Biochemist: The target is a lasso peptide biosynthesis PqqD family chaperone from Pseudonocardiaceae, possibly one domain of it: MSLELRNHVTTADADDGVALLDEISGQYWQLNGSGAQVLRLMLDGATQQDAVDLLTSRYRVTRERADEDVTLLIASLQEAGLAQ

The starting nanobody, numbered sequentially along its chain, is: QVQLQESGGGLVQAGGSLRLSCAASGTTVRTYVTGWYRQAPGKEREFVATILAAGLTNYADSVKGRFTISRDNAKNTVYLQMNSLKPEDTAVYYCAVKRGITDPTQYWGQGTQVTVSS

Predicted complex (target, then binder):
Amino acid sequence: MSLELRNHVTTADADDGVALLDEISGQYWQLNGSGAQVLRLMLDGATQQDAVDLLTSRYRVTRERADEDVTLLIASLQEAGLAQ
Amino acid sequence: QVQLQESGGGLVQAGGSLRLSCAASGTTVRTYVTGWYRQAPGKEREFVATILAAGLTNYADSVKGRFTISRDNAKNTVYLQMNSLKPEDTAVYYCAVKRGITDPTQYWGQGTQVTVSS
């Protein structure tokens, strides 16, 4: 599964993460830590499996938990209207 | 069933800080959307901050740069760090949770009073 932001969503680097601006609504969202790392990786074209590999190699998490967390990130972005 | 208990409110002078806690049971803060809201006397309840399941955060314009929402999944608790408090921040602060942004069912805590004196 790959990740694609909607056309009206832009990203920018923030303090220790990524800011996402919805240019239609004017809302911005902030994502920090490992979530920001996963987001950047997947926006560069990585798959969910690649993101899980990143998380398990860098953090003390199981593959199952990492897979759940990546799924939650994608679902949250979609629910917030930021991704397709 | 879902239960939420706010704590950490009190009286503080302008410019001061408080940290609110929202301890949850019957749900997990890791997978739910959690928000902080506030209601001043004679006003409608207003949005303050939210944290999504994946850790995405959003803030009301009036609190950006001063307030930080965070969570501790091991303690099943969401926090609101409030810095540079102003008298206009005086209100009862509520936490609320729901399964997703679009879920119509939202569970509320009982609220905690924050009073900021000049």

Where do they meet?

Structural biologist: On the target's helices and an adjoining strand. Binder CDR2 lies against target Y28 to L31, L73, S76 and L77. CDR1 reaches target R65, E68 and D69, and CDR3 meets target E79 and A80. Every structure and binding effect here is computed, not measured.

Biochemist: How does T50->F/A54->V fare against the starting design?

Structural biologist: Far worse, in the prediction. In CDR2, T50 rested on target W29 and A54 on target L73. The variant has no reliable pose. Crowding is plausible, but either change could be responsible.

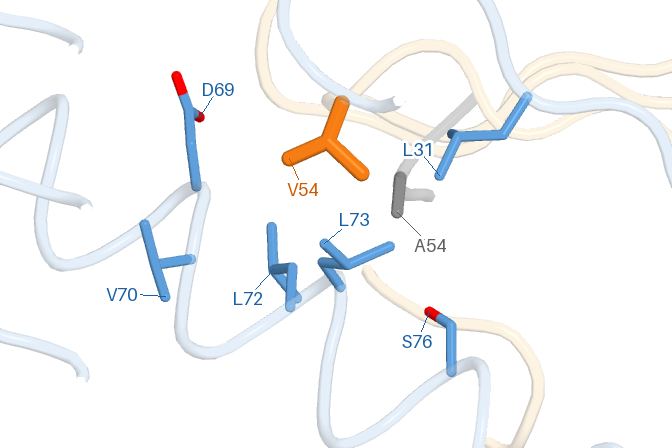
A54->V near target D69, L72 and L73, with the old side chain gray, the new one orange and the target blue. Only one of the repeated predictions is pictured each time, with dashes for its possible hydrogen bonds; the discussion ignores those that don't recur across predictions.

Biochemist: Would R30->N hurt the binder's grip?

Structural biologist: Yes, predicted binding weakens sharply, with no dependable placement. R30 in CDR1 formed salt bridges with target E68 and D69, despite lying against the like-charged R65. Asparagine presumably lacks the reach and charge to replace it.

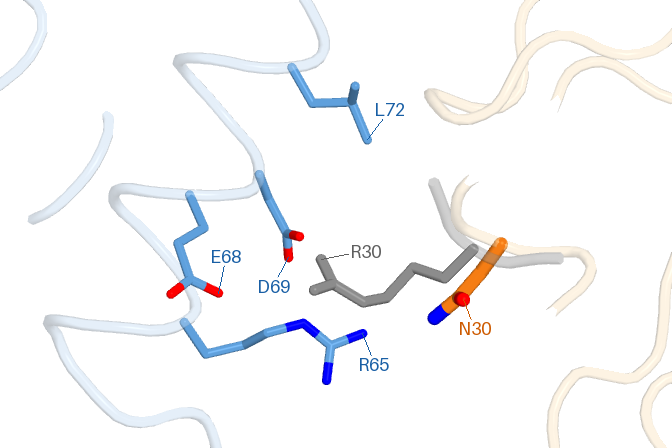
R30->N near target R65, E68 and D69.

Biochemist: Is R30->N/T50->W bad news for binding?

Structural biologist: Very bad, by the modeling, and again no pose is convincing. R30->N does that alone, so we learn little about placing tryptophan against target W29.

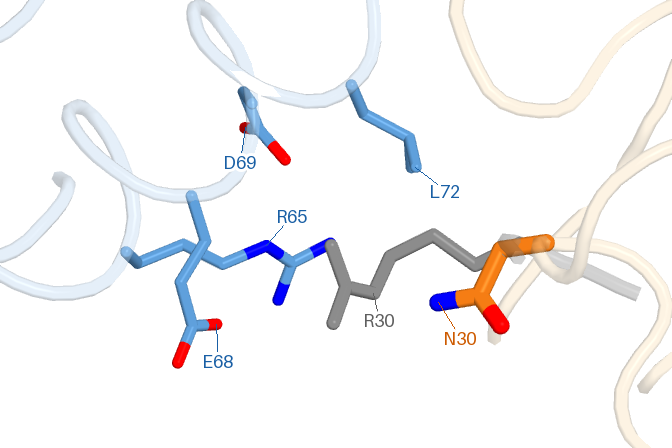
R30->N near target E68, D69 and L72.

Biochemist: How does L56->I compare with the incumbent, our best design so far?

Structural biologist: It is predicted to fare far worse. L56 in CDR2 nestled among target W29, L31, S76 and L77, whereas the variant finds no trustworthy pose. Isoleucine is just as hydrophobic but branches nearer the backbone, so shape seems to matter.

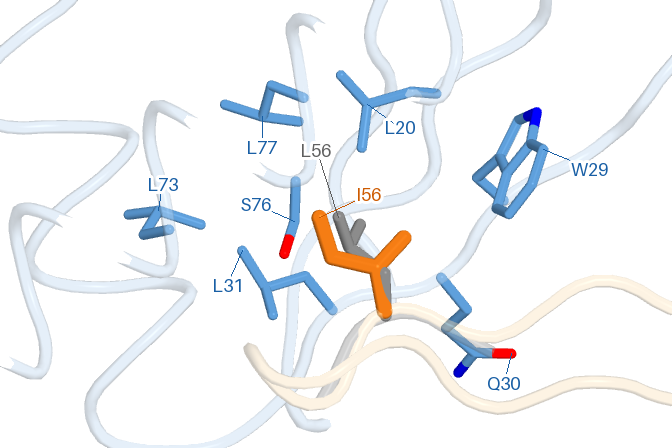
L56->I among target W29, L31, S76 and L77.

Biochemist: Would T50->N/G55->L weaken binding?

Structural biologist: Yes, greatly, in the model, and the placement becomes uncertain. T50 lay on target W29, while G55 grazed target Q30 and L31. The loop may need glycine's small size or flexibility, but neither change is isolated.

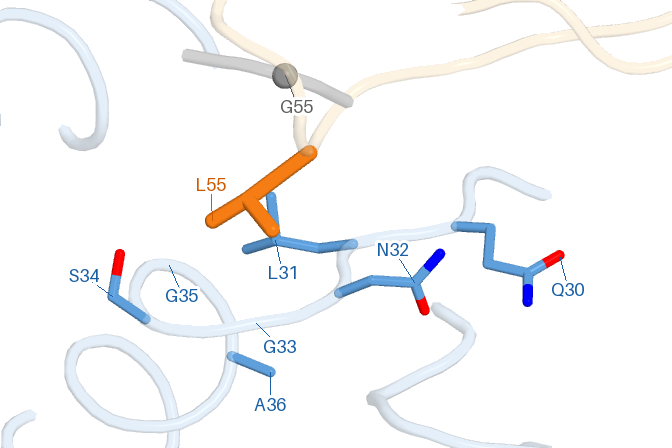
G55->L near target Q30, L31 and N32, with the variant laid onto the earlier pose.

Biochemist: Is T31->L/G55->K bad news?

Structural biologist: Yes, the computed drop is large, with no credible pose. T31 only brushed target L72, and G55 the target strand. Replacing glycine is again a suspect, though the new leucine could also interfere.

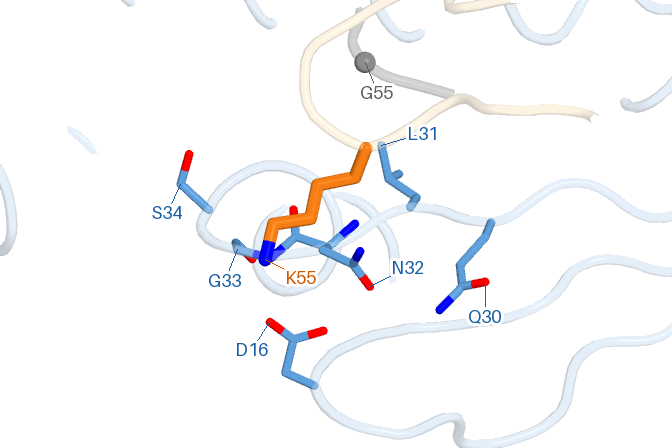
G55->K near target Q30, L31 and N32, with the variant overlaid on the earlier pose.

Biochemist: How does A54->L fare?

Structural biologist: Better, in the prediction, and it becomes the incumbent. Alanine reached only target L73; leucine also meets G35, V38 and D69, apparently filling a largely nonpolar recess between helices. Binder T31 and A53 now settle on target L72, and A53 on L73 too, though binder T50 leaves target W29.

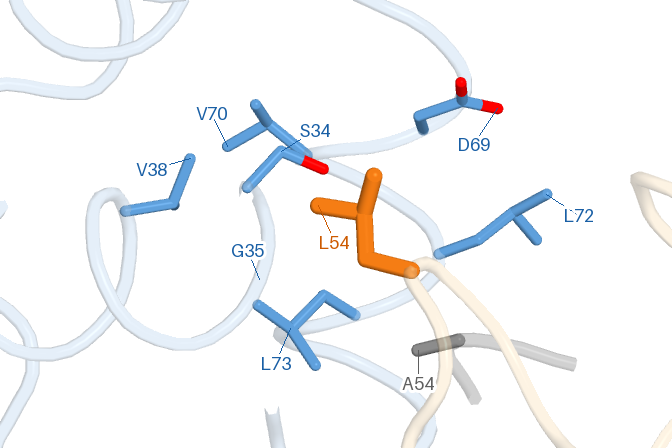
A54->L among target G35, V38, D69 and L73.

Biochemist: Would T57->V/I101->L hurt the grip?

Structural biologist: No, predicted binding improves greatly, and both changes carry forward. V57 keeps the backbone-to-backbone hydrogen bond with target Q30, trading threonine's additional bond for packing. In CDR3, L101 retains isoleucine's backbone bond to target E79 and its packing on E79 and A80, while binder T102 gains a hydrogen bond to E79. The credit can't be divided.

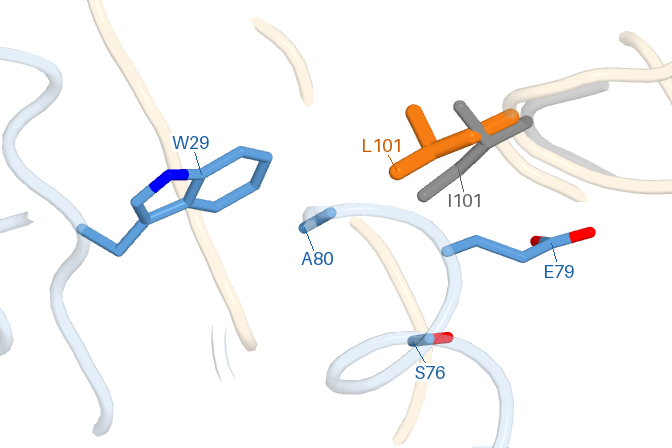
I101->L near target S76, E79 and A80.

Biochemist: Is T102->K bad news?

Structural biologist: Neither good nor bad in the model, so the incumbent stays. Threonine's hydrogen bond to target E79 gives way to packing, with no salt bridge despite the opposite charges. That bond appears dispensable.

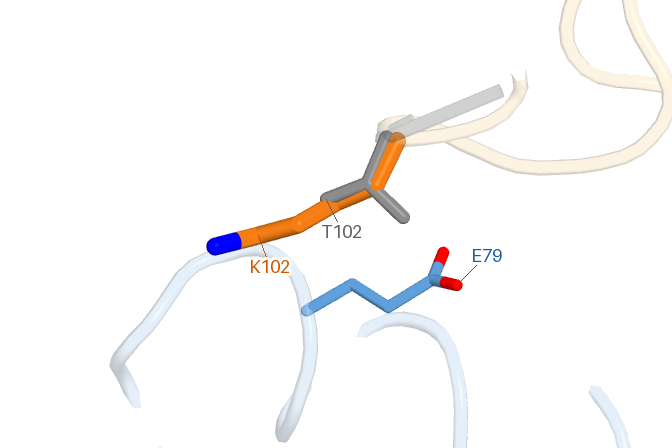
T102->K beside target E79.

Biochemist: How does R30->Q/L52->Y compare?

Structural biologist: It is expected to fare far worse. Q30 only skims target R65, E68 and D69, losing the salt bridges. Y52 keeps leucine's contact with target S76 but not W29. Contacts shift elsewhere, including a new salt bridge from binder K98 to target E79, but apparently don't compensate.

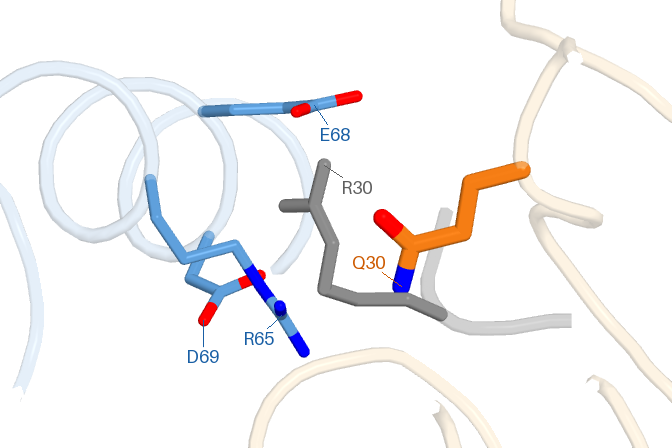
R30->Q near target R65, E68 and D69, with the old binder laid onto the new pose.

Biochemist: Would L54->K/G55->N weaken binding?

Structural biologist: Yes, severely, by the prediction, leaving no reliable pose. It puts a charge where leucine lay against target V38 and L73, and removes the neighboring glycine. Either could be costly.

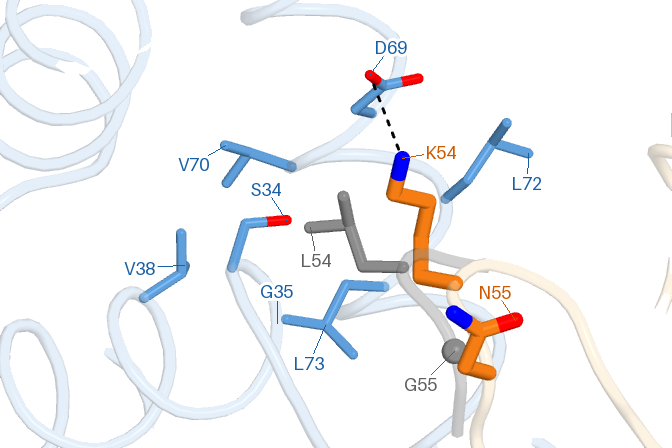
L54->K/G55->N near target G35, V38, D69 and L73.

Biochemist: Is Y59->H/G100->S bad news?

Structural biologist: No, it's predicted good news, and this becomes the incumbent. Position 59 in CDR2 goes from grazing target Q30 to grazing Y28, while position 100 in CDR3 still just brushes target E79. These light contacts don't explain the gain.

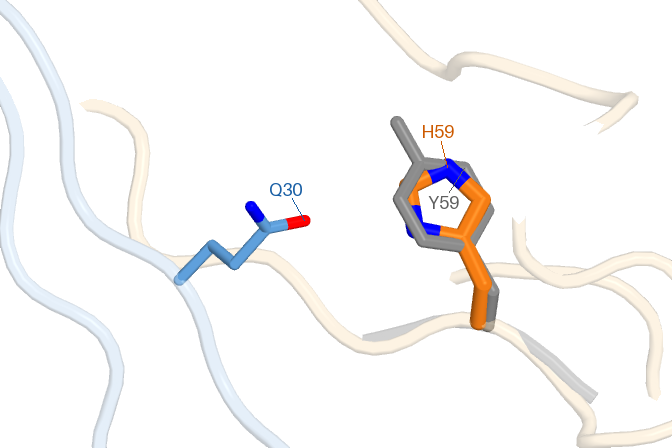
Y59->H near target Q30.

Biochemist: How does N58->D fare?

Structural biologist: Far worse in the model, with no dependable placement. N58 in CDR2 hydrogen-bonded to the backbone of target Y28 and leaned on W29. Aspartate is similar in size but charged, and its side chain cannot donate a hydrogen bond, which probably matters here.

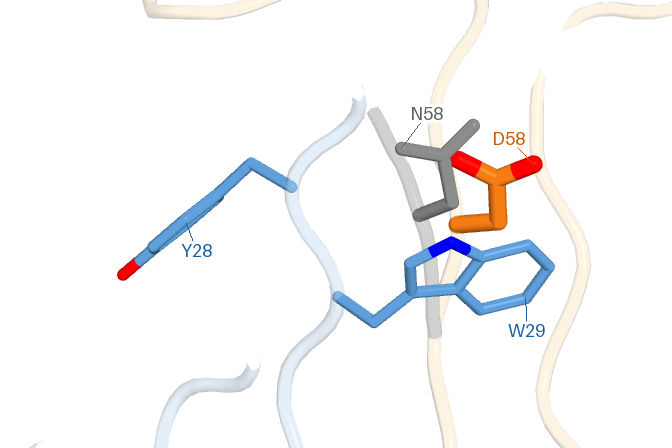
N58->D beside target Y28 and W29.

Biochemist: Would L52->E/L101->I hurt the grip?

Structural biologist: Yes, the predicted loss is large. E52 hydrogen-bonds to target S76 and touches L72, but abandons W29. Residue 101 moves from target E79 and A80 to E68, suggesting a shifted pose. Isoleucine reached E79 in the starting design, so I suspect the glutamate, though it isn't isolated.

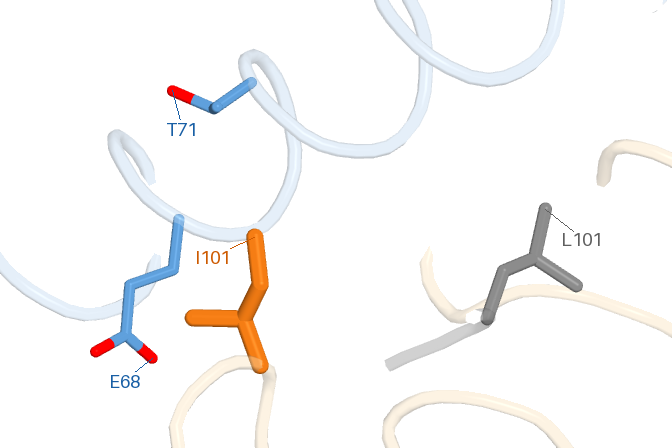
L101->I near target E68 and T71, with the old binder overlaid on the new pose.

Biochemist: Is L52->T/N58->I bad news?

Structural biologist: Very bad, as computed, and no pose is convincing. Both original residues lay on target W29. Threonine offers less nonpolar surface, and isoleucine's side chain cannot bond to the backbone of target Y28, so either might explain it.

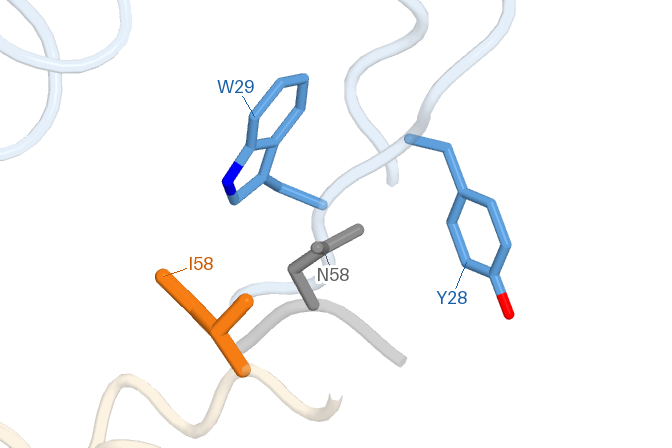
N58->I beside target Y28 and W29.

Biochemist: How does L54->F/T102->H compare?

Structural biologist: It is predicted to fare far worse. F54 keeps leucine's partners and adds target L55, but binder A53 loses target L73. H102 touches target E79 without the hydrogen bond. Since lysine lost that bond at no apparent cost, the bulky phenylalanine is the likelier cause.

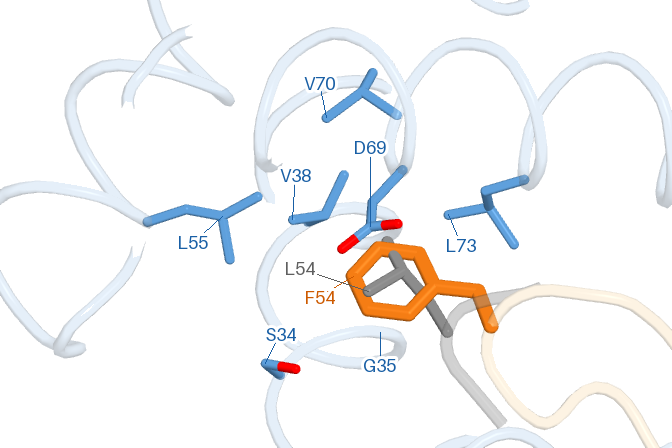
L54->F among target G35, V38, L55, D69 and L73.

Biochemist: Would V57->L/T102->K weaken binding?

Structural biologist: No, predicted binding holds steady, and the incumbent stays. L57 preserves the backbone bond and packing with target Q30, and K102 again rests on target E79 without bonding. Binder T50, which had returned to target W29, slips off it. Both substitutions seem tolerated.

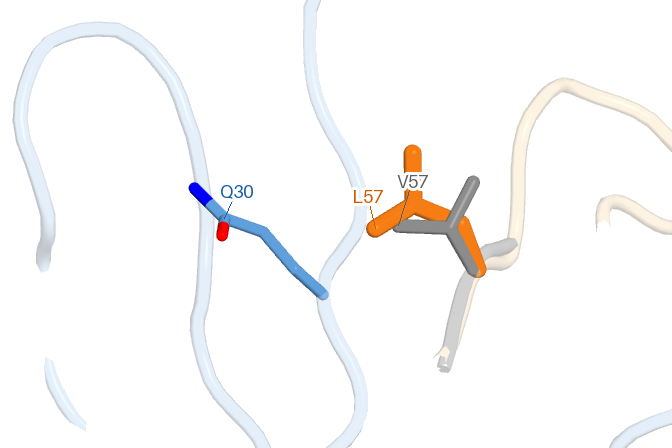
V57->L beside target Q30.

Biochemist: Is L54->Y bad news?

Structural biologist: Yes, very bad in the prediction. Tyrosine keeps target G35, D69 and L73 but loses V38. Binder A53 also leaves target L73, and binder T102 leaves target E79. The ring may be too large for the recess, unseating other contacts.

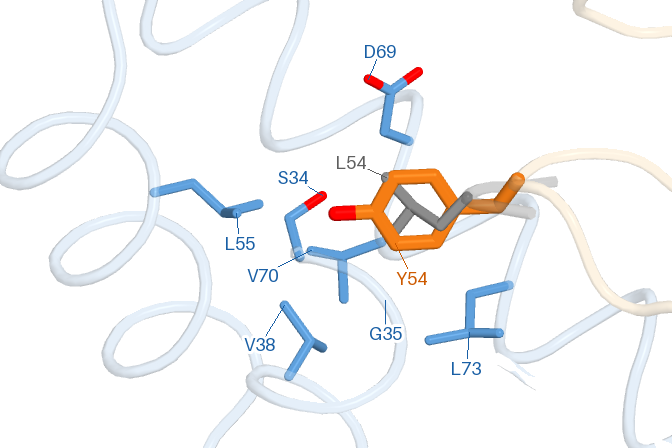
L54->Y near target G35, V38, D69 and L73.

Biochemist: How does L56->Y/N58->Q fare?

Structural biologist: Far worse, in the model, with no trustworthy pose. It enlarges the leucine lodged among target W29, L31, S76 and L77, and lengthens the amide that bonded to target Y28. Either could spoil a close fit.

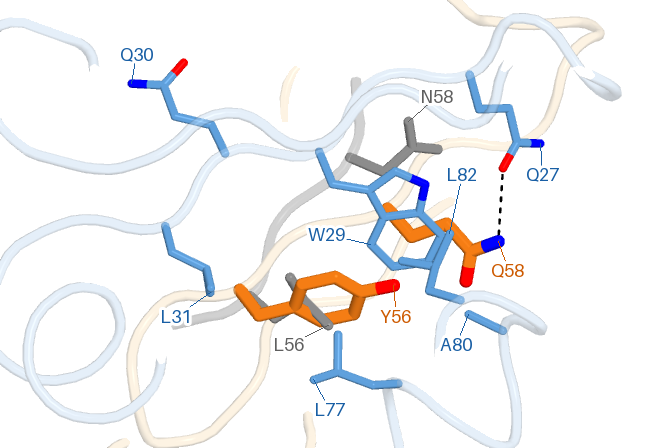
L56->Y/N58->Q near target W29, L31 and L77.

Biochemist: Which design is best overall?

Structural biologist: The one carrying A54->L/T57->V/Y59->H/G100->S/I101->L, with a confidently modeled interface and predicted binding far better than the start: QVQLQESGGGLVQAGGSLRLSCAASGTTVRTYVTGWYRQAPGKEREFVATILALGLVNHADSVKGRFTISRDNAKNTVYLQMNSLKPEDTAVYYCAVKRSLTDPTQYWGQGTQVTVSS

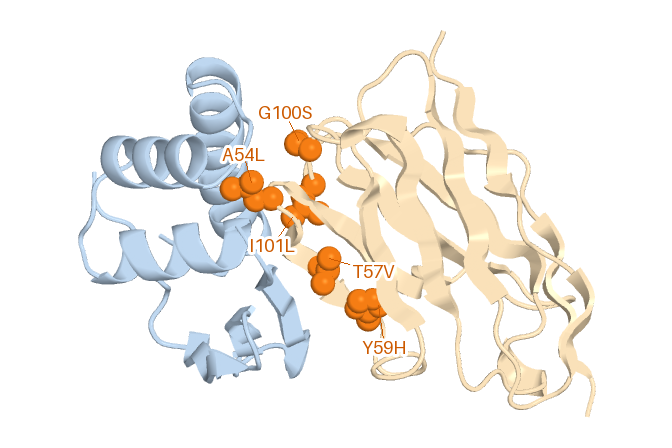
The final complex, with the target pale blue, the binder pale orange and side chains that differ from the start as orange spheres.

Biochemist: What does this target want from a binder?

Structural biologist: The predictions favor a closely fitted CDR2: leucine at 54 against target G35, V38 and L73, leucine at 56 among target W29, L31, S76 and L77, and asparagine at 58 bonding to the backbone of target Y28. Position 57 pairs its backbone with target Q30 and accepts valine or leucine. On either side, they favor arginine at binder 30 for target E68 and D69, and a nonpolar residue at 101 against target E79 and A80. Position 102 takes threonine or lysine, and H59 with S100 helps for unclear reasons.

They argue against aromatic rings at 54, isoleucine at 56, aspartate at 58 and losing the charge at 30. Keeping binder T50, L52 and G55 also looks prudent, though each was only replaced alongside another change.